Side-chain choices for an antibody Fv against a DUF3253 domain-containing protein

The target is a DUF3253 domain-containing protein from Flavobacteriales: MSEIIRNAHLKFAKDRGFEKTFCPSEVARELFPDIWREKMDEVRNVAQELINENLIEVSQKGEIKNQNISKLIGPIRLRLKKPL

The starting Fv, with heavy (HC) and light (LC) chains each numbered sequentially: VH: EVQLVQSGAEVKKPGASVKVSCKASGYSFEYRIIHWVRQAPGQGLEWIGGIFPFLDRKFYRRKFQGRVTMTADTSTSTVYMELSSLRSEDTAVYYCARLYSSGGIYKDYWGQGTLVTVSS VL: DVQVTQSPSSLSASVGDRVTITCRSSQSIINNTGNSRLSWYLHKPGKAPQLLIYEASNRASGVPDRFSGSGSGTDFTLTISSLQPEDFATYYCQQDLYLPWTFGQGTKVEIK

Co-folded model of the target and the binder:
């Protein structure tokens, strides 16, 4: 389950590249169209794993955030992180 | 069942190169980072670097920058680590590993190790 | 680079003894979720390293209860409450918050 969610995030990130973003709900709706709201916590947790691996980054209102996603209030955006 | 199977032992002369393979099975190969760690005789564990096949993204410890090249072949689910300009201090057992990642997987998977001996 | 330094480098102990190994990081390794990114490994000659403790204090799957980890930030401890014959090995701490990921120099535990 969490592997499928992880792979979906990575596919969205790769397809959007370094300049475009996606949101966790796009992943949830892609994988779980009928119950995506119930899956949002799991989807956000997997996004945090990918942030910890330095593969994606999170932003709100155009600003990159360093806090854990669980501490962010309101909509978030995810994006492929540029290599160092 | 996740498995990482490495190529066999190598004996090399100083100045040569070695290429160690690590064939993965039992998981979605391209979506997980494979790390390389070595242990020289009488020494501790040393992280060399890693590769993320899906993005072809490589991470090398600065000490090895310029001498190490990591590649991945998704068609065979195999990563390769090539170390050039070998010295006697590069004699070590080299491991590939899929290390745990916080928030998801709390288990490591390691290859069996590959002994590389560099001697005159 | 973040250095992690273990103490002692080696020790000898008898079966049943309580063993304590310490690890100190040259800077704090607490991530933005409040977790210390410190792992403990067991390594025996001829075998791959085995994960014992992750995030400073959590036992990995299948690891006996006699192994426990504690500490946060920069100072960490691995405790073996009652040493068993199979615990003869070298133990490593490892941080994975900052690249390069680094291991301690190791602590060799010898059984008398």
């Amino acid at each position: 389950m969490s592997e499928i969610i992880r792979n979906a995030h990575l596919k969205f990130a790769k397809d959007r590249g370094f300049e475009k973003t996606f949101c966790p709900s796009e992943v949830a709706r892609e994988l779980f169209p009928d119950i995506w709201r119930e899956k949002m916590d799991e989807v956000r947790n997997v996004a945090q794993e990918l942030i910890n691996e330095n593969l994606i980054e999170v932003s709100q209102k155009g600003e990159i955030k360093n806090q854990n996603i669980s501490k962010l209030i309101g909509p978030i955006r995810l994006r492929l992180k540029k290599p160092l | 069942e996740v498995q990482l199977v490495q190529s066999g032992a190598e004996v090399k002369k100083p100045g040569a190169s070695v290429k160690v393979s690590c064939k993965a099975s039992g998981y979605s190969f391209e979506y997980r980072i494979i790390h390389w760690v070595r242990q020289a005789p009488g020494q501790g564990l040393e992280w060399i670097g890693g590769i993320f096949p899906f993005l072809d993204r490589k991470f090398y410890r600065r000490k090895f920058q310029g001498r190490v090249t990591m590649t991945a072949d998704t068609s065979t689910s195999t990563v390769y680590m090539e170390l050039s300009s070998l010295r006697s201090e590069d004699t070590a057992v080299y491991y590939c590993a899929r290390l745990y990642s916080s928030g998801g997987i709390y288990k490591d998977y390691w290859g069996q190790g590959t002994l590389v001996t560099v001697s005159s | 680079d973040v250095q992690v330094t273990q103490s002692p480098s080696s020790l000898s102990a008898s079966v049943g003894d309580r063993v304590t190994i310490t690890c100190r990081s040259s800077q704090s390794i607490i991530n933005n979720t409040g977790n210390s990114r410190l792992s403990w490994y067991l390594h025996k000659p001829g075998k791959a390293p085995q994960l014992l403790i992750y995030e400073a204090s959590n036992r990995a799957s299948g690891v006996p209860d006699r192994f426990s980890g504690s500490g946060s930030g920069t100072d960490f401890t691995l405790t073996i409450s009652s040493l068993q014959p199979e615990d003869f090995a070298t133990y490593y701490c490892q941080q994975d918050l900052y690249l390069p990921w680094t291991f301690g120099q190791g602590t060799k535990v010898e059984i008398k």

None of these binders has been made or tested; all structures and outcomes are computed predictions.

Q: The starting Fv is our working design, and its modelled pose is too uncertain to assign contacts. If we swap in HC L55N, in CDR-H2, does it hold the target any differently?

A: Yes, it is predicted to lose hold. A polar amide replaces a hydrophobic side chain, but the pose stays uncertain, so no contact explains the loss.

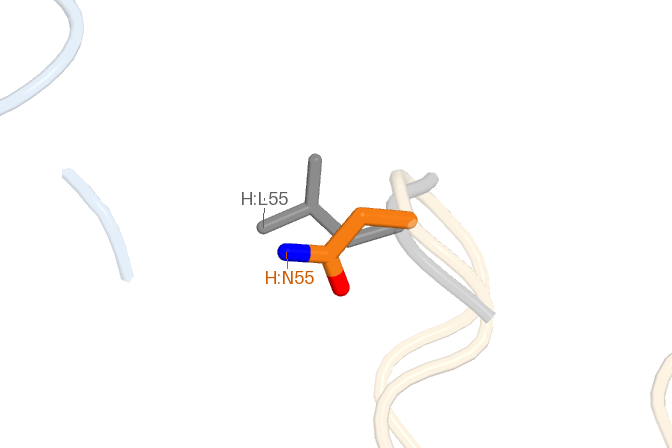
HC L55N, with the old binder laid onto the new pose, the old side chain gray and the new one orange; target residues, blue in other close-ups, are too distant to draw. Here and below, any dashes link polar atoms that lie close in one sampled model; the text follows the consensus of the predictions, so the two can differ.

Q: Would you expect HC R57D, also in CDR-H2, to loosen the working design's hold?

A: Yes, the predicted hold loosens. Reversing the charge may be unfavorable, though neither pose is reliable enough to identify a partner.

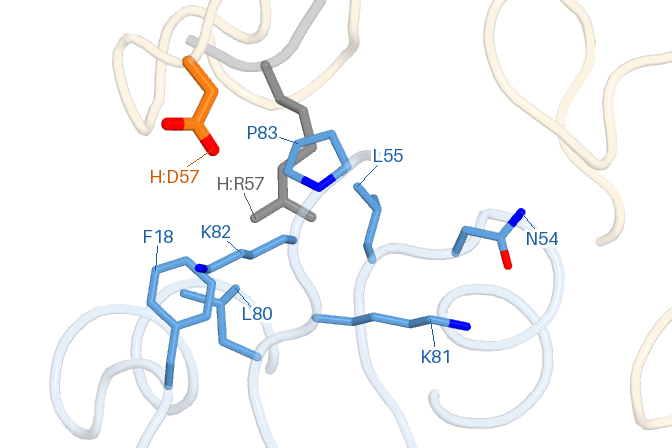
HC R57D with target residues including Asn54, Leu55, Lys81, Lys82 and Pro83.

Q: For the variant pairing HC Y31R in CDR-H1 with LC T33V in CDR-L1, which way does binding move, if at all?

A: Downward: predicted binding deteriorates. One mutation trades a ring for a positive charge and the other a hydroxyl for a methyl. Their effects cannot be separated, and the pose remains unsettled.

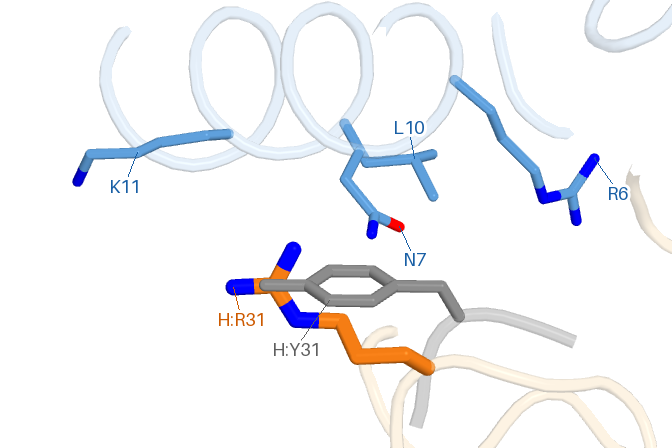
HC Y31R with target Arg6, Asn7, Leu10 and Lys11.

Q: If we swap in HC F54W, in CDR-H2, does the binder hold on any differently?

A: Yes, its computed hold weakens. The larger indole may be harder to accommodate, but there is no dependable pose to check this against.

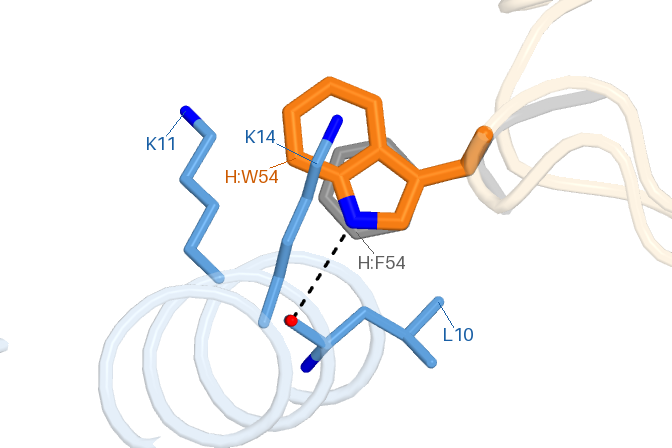
HC F54W with target Leu10, Lys11 and Lys14.

Q: Would you expect HC F52Y, which adds a hydroxyl to a CDR-H2 ring, to loosen the hold?

A: Yes, it loosens in the prediction. Contacts are still unclear, so a dislike of extra bulk or polarity here is only an inference.

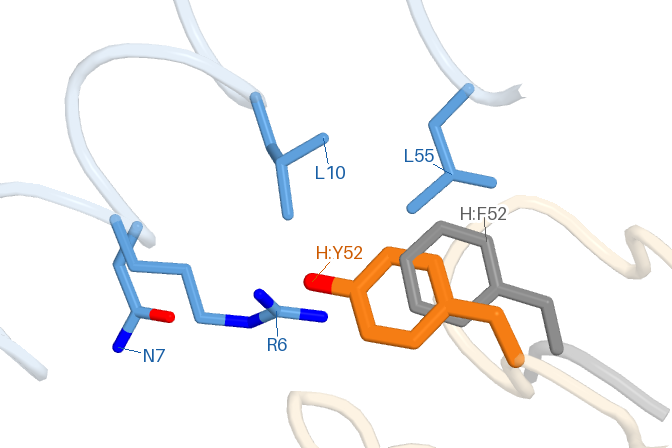
HC F52Y with target Arg6, Asn7, Leu10 and Leu55.

Q: For HC Y31D, which puts a short acid in place of a CDR-H1 ring, what is the direction of any change?

A: Downward: modelled binding declines, again without a trustworthy pose. Both charged replacements here belong to poorer variants, hinting that a neutral residue fits better. The starting Fv remains the working design.

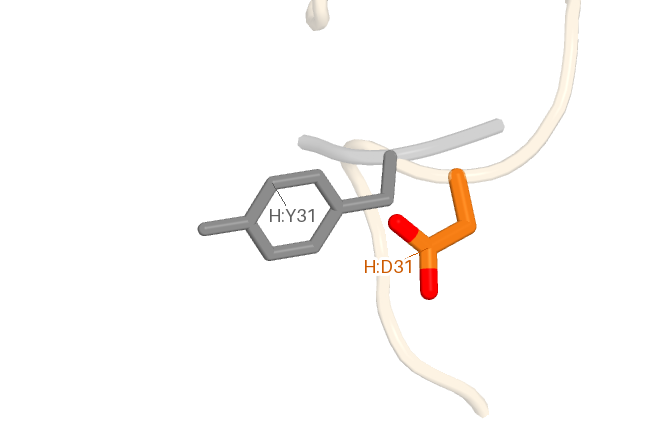
HC Y31D, with the old binder laid onto the new pose and no target residue near enough to draw.

Q: If we swap in HC I33Q in CDR-H1 together with LC N32V in CDR-L1, does the binder hold on any differently?

A: Yes, it is predicted to hold on far better, and both mutations enter the working design. HC Gln33 only grazes target Leu55, while LC Val32 brushes target Gln48, Asn52, Asn66 and Asn68. Such light contacts do not explain so large a gain, and neither mutation can take the credit alone.

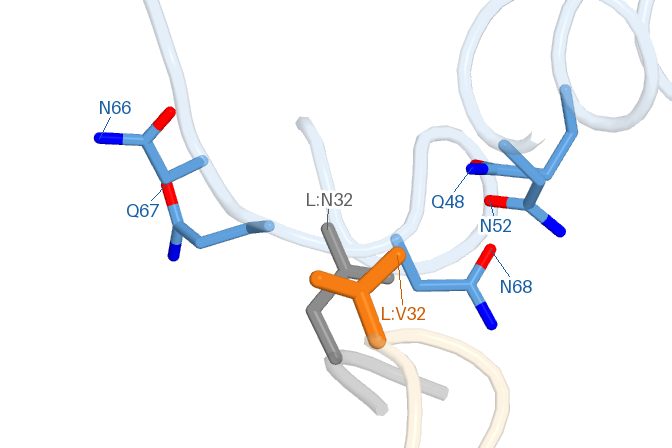
LC N32V with target Gln48, Asn52, Asn66, Gln67 and Asn68.

Q: HC Lys107, in CDR-H3, makes no consistent contact with the target. Would you expect HC K107L to loosen the hold?

A: No, it tightens the predicted hold and is kept. Leucine makes no lasting contact either, but HC Gln33 now hydrogen-bonds to the backbone and side chain of target Glu53, and HC Phe59 rests against target Asn54. The effect is probably indirect, perhaps through the shape of CDR-H3.

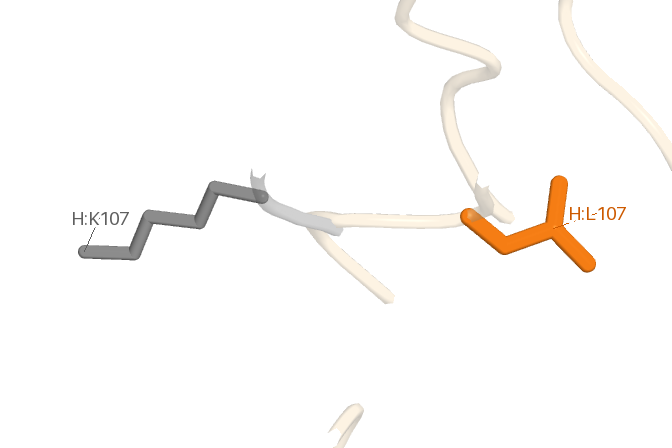
HC K107L, with the old binder laid onto the new pose and no target residue within drawing range.

Q: LC Val32 lies against target loop residues Gln67 and Asn68, and LC Thr33 against target Gln48. For LC V32I with LC T33V, which way does binding move, if at all?

A: Sharply downward in the prediction, so the pair is dropped. LC Ile32 keeps the same partners, but LC Val33 shifts to target Asn68 and Lys71. LC Asn31 and LC Arg37 lose their hydrogen bonds to target Asn52, although HC Arg32 gains a salt bridge to target Glu53. Together, the more hydrophobic side chains may pull CDR-L1 out of position.

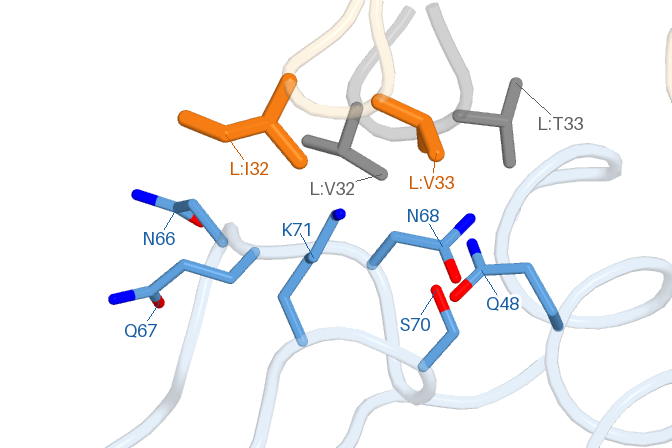
LC V32I and LC T33V with target residues including Gln48, Gln67, Asn68 and Lys71.

Q: HC Phe52 sits against target Leu10, on a helix, and target Leu55, in a loop. If we swap in HC F52L, does the hold change?

A: Yes, the modelled binder holds on better, and the mutation joins the working design. Leucine keeps both partners. HC Tyr31 now also reaches target Leu10, HC Phe59 meets target Leu55, and HC Ser101 hydrogen-bonds to target Arg6. A smaller hydrophobe plausibly lets its neighbors settle closer, which also fits tyrosine's poorer showing.

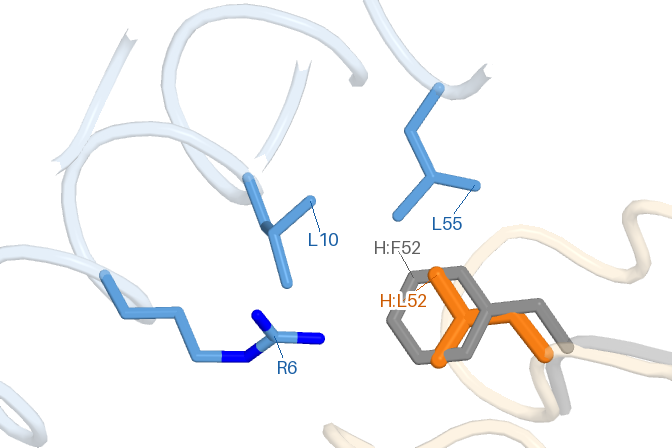
HC F52L with target Arg6, Leu10 and Leu55.

Q: LC Val32 now touches target Asn66, Gln67 and Asn68. Would you expect LC V32I alone to loosen the hold?

A: Yes, the computed hold loosens, so valine stays. Isoleucine retains only target Gln67, and LC Thr33 leaves target Gln48. The hydrogen bonds from LC Asn31 to target Asn52 and from HC Ser101 to target Arg6 disappear, with that serine gaining contact with target Glu49. One extra carbon seems too much for this site.

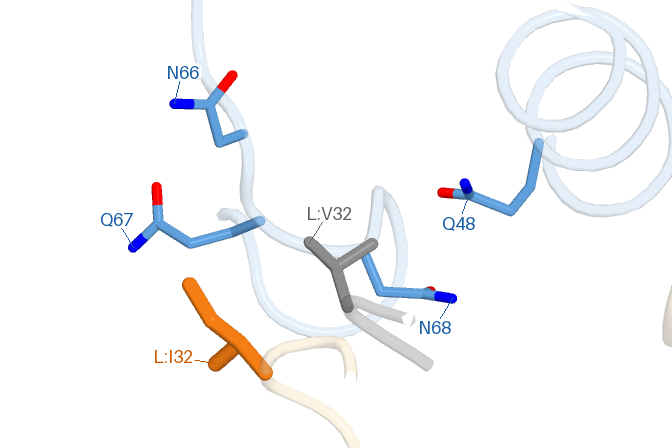
LC V32I with target Gln48, Asn66, Gln67 and Asn68.

Q: HC Arg57 leans on target Pro83. For HC R57Y, what is the direction of any change?

A: There is essentially none in predicted binding, and arginine stays. Tyrosine hydrogen-bonds to the backbone of target Asn54 and Lys81 and contacts target Leu55, Leu80, Lys81 and Pro83, while HC Leu55 loses target Leu80. The gains and losses may cancel; more contacts need not mean a better design.

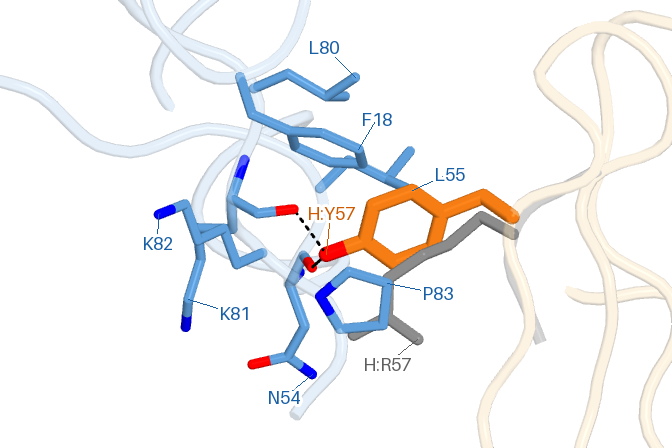
HC R57Y with target residues including Asn54, Leu55, Leu80, Lys81 and Pro83.

Q: HC Tyr31 lies along target helix residues Asn7, Leu10 and Lys11, and its backbone hydrogen-bonds to target Arg6. If we swap in HC Y31T, does the hold differ?

A: Not really; the prediction is much as before, and tyrosine stays. Threonine keeps all but target Lys11 and adds a hydrogen bond to target Asn7. HC Leu52 loses target Leu10, while HC Arg57 gains target Leu55. The ring appears dispensable when a neutral residue offers compensating contacts.

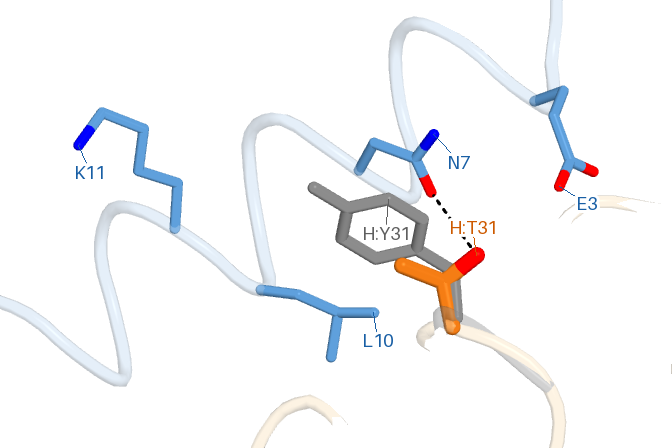
HC Y31T with target Glu3, Asn7, Leu10 and Lys11.

Q: HC Gly103, in CDR-H3, just skims target Glu49 and Asn52. Would you expect HC G103H to loosen the hold?

A: No, the predicted hold is about unchanged, and glycine stays. Histidine only brushes target Glu49, suggesting a peripheral position with spare room but little to grip.

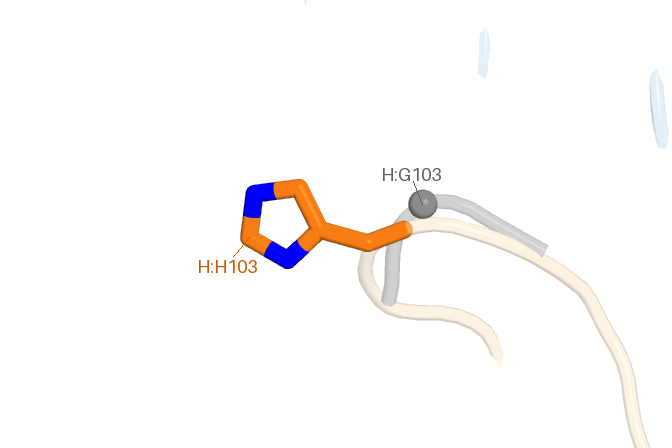
HC G103H, with no target residue close enough to draw.

Q: HC Tyr31 contacts target Arg6, Asn7, Leu10 and Lys11. HC Arg32 forms a salt bridge with target Glu3 and lies against target Arg6 despite their like charges. For HC Y31F with HC R32Y, which way does binding move, if at all?

A: Downward: computed binding deteriorates, and neither is kept. Phenylalanine preserves its position's contacts, while HC Tyr32 touches target Glu3 and Arg6 without a salt bridge. HC Ser28 gains a hydrogen bond to target Glu3 and HC Ile105 reaches target Glu53, but LC Asn31 and LC Arg37 let go of target Asn52. The missing salt bridge is a plausible cause, though neither mutation is isolated.

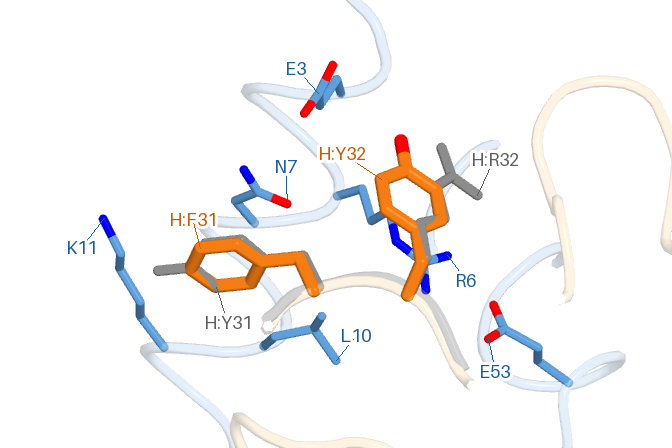
HC Y31F and HC R32Y with target residues including Glu3, Arg6, Asn7, Leu10 and Lys11.

Q: LC Arg37, in CDR-L1, rests on target Asn52 and hydrogen-bonds to its backbone. If we swap in LC R37G, does the binder hold on any differently?

A: Not really; the modelled hold is about the same, and the working design stands. Glycine makes no persistent contact. LC Asn31 also loses its bond to target Asn52, LC Val32 leaves target Asn66, and HC Ser101 trades its bond to target Arg6 for contact with target Glu49. Those lost interactions apparently contribute little, or something offsets them.

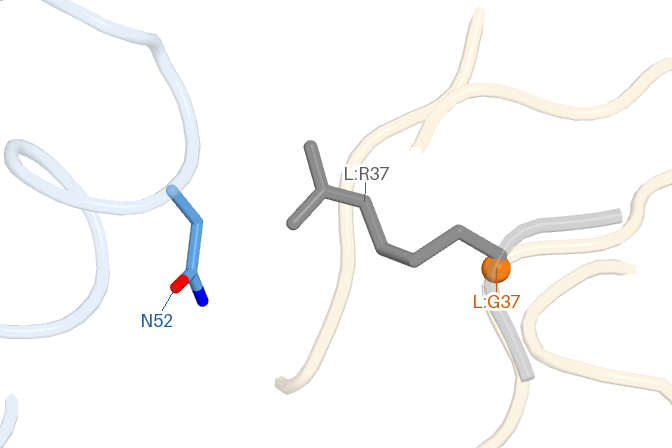
LC R37G with target Asn52.

Q: HC Arg32 pairs with target Glu3, and HC Ser101, in CDR-H3, hydrogen-bonds to target Arg6 and Glu53. Would you expect HC R32K with HC S101R to loosen the hold?

A: Yes, the predicted hold loosens greatly, and both are discarded. HC Lys32 scarcely reaches target Glu3 and Arg6. HC Arg101 forms a salt bridge with target Glu49 but loses serine's hydrogen bonds and presses a positive charge against target Arg6. Contacts to target Leu10, Asn52 and Asn66 also thin out. Repulsion and the loss of the original salt bridge could both contribute.

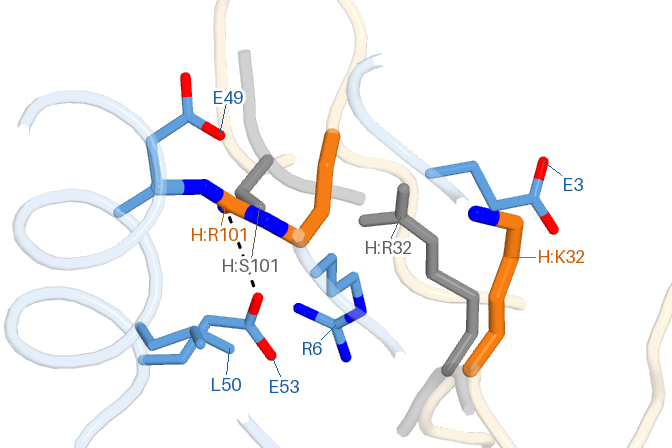
HC S101R and HC R32K with target Glu3, Arg6, Glu49, Leu50 and Glu53.

Q: HC Gln33 hydrogen-bonds to the backbone and side chain of target Glu53, and HC Ile105, in CDR-H3, touches target Asn52. For HC Q33V with HC I105R, what is the direction of any change?

A: Steeply downward in predicted binding, so the working design stands. Valine cannot make glutamine's bonds and only grazes target Arg6 and Glu53, while HC Arg105 lies against target Asn52 and Glu53. HC Arg57 gains a bond to the backbone of target Lys81, but other contacts to target Arg6, Asn52 and Asn54 vanish. Losing glutamine's bonds is a likely cost, though the new arginine may share the blame.

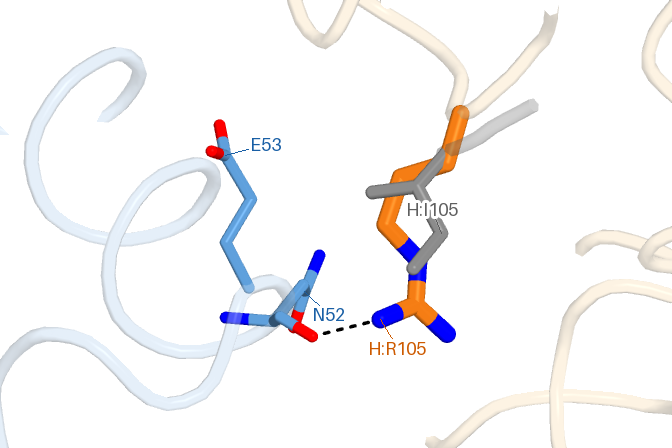
HC I105R with target Asn52 and Glu53.

The best design overall carries HC I33Q, HC F52L, HC K107L and LC N32V. It has a confidently modelled interface and is predicted to bind far better than the start: VH: EVQLVQSGAEVKKPGASVKVSCKASGYSFEYRQIHWVRQAPGQGLEWIGGILPFLDRKFYRRKFQGRVTMTADTSTSTVYMELSSLRSEDTAVYYCARLYSSGGIYLDYWGQGTLVTVSS VL: DVQVTQSPSSLSASVGDRVTITCRSSQSIINVTGNSRLSWYLHKPGKAPQLLIYEASNRASGVPDRFSGSGSGTDFTLTISSLQPEDFATYYCQQDLYLPWTFGQGTKVEIK

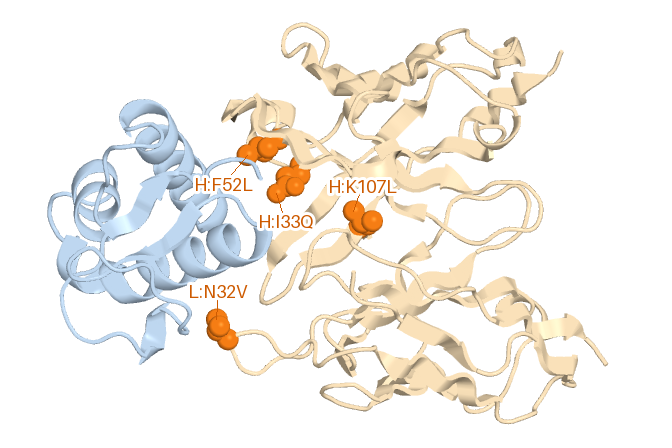
The final complex, with the target pale blue, the binder pale orange and side chains that differ from the start as orange spheres.

The predictions favor a binder that meets target Glu53 and Arg6 with neutral hydrogen-bonding groups, HC Gln33 and HC Ser101, while HC Arg32 pairs with target Glu3. Beside this polar center they favor a modestly sized hydrophobe, HC Leu52, against target Leu10 and Leu55, flanked by HC Phe54, HC Leu55 and HC Phe59. Compact LC Val32 suits the target's Asn66 to Asn68 loop, and leucine is preferred to lysine at HC 107 even without steady contact.

The models tolerate threonine at HC 31, tyrosine at HC 57, histidine at HC 103 and glycine at LC 37. They disfavor isoleucine at LC 32 and the paired mutations that remove HC Arg32, HC Gln33 or HC Ser101. On the less certain evidence of the starting Fv, they also argue against aspartate at HC 31 or HC 57, asparagine at HC 55, and bulkier aromatics at HC 52 or HC 54.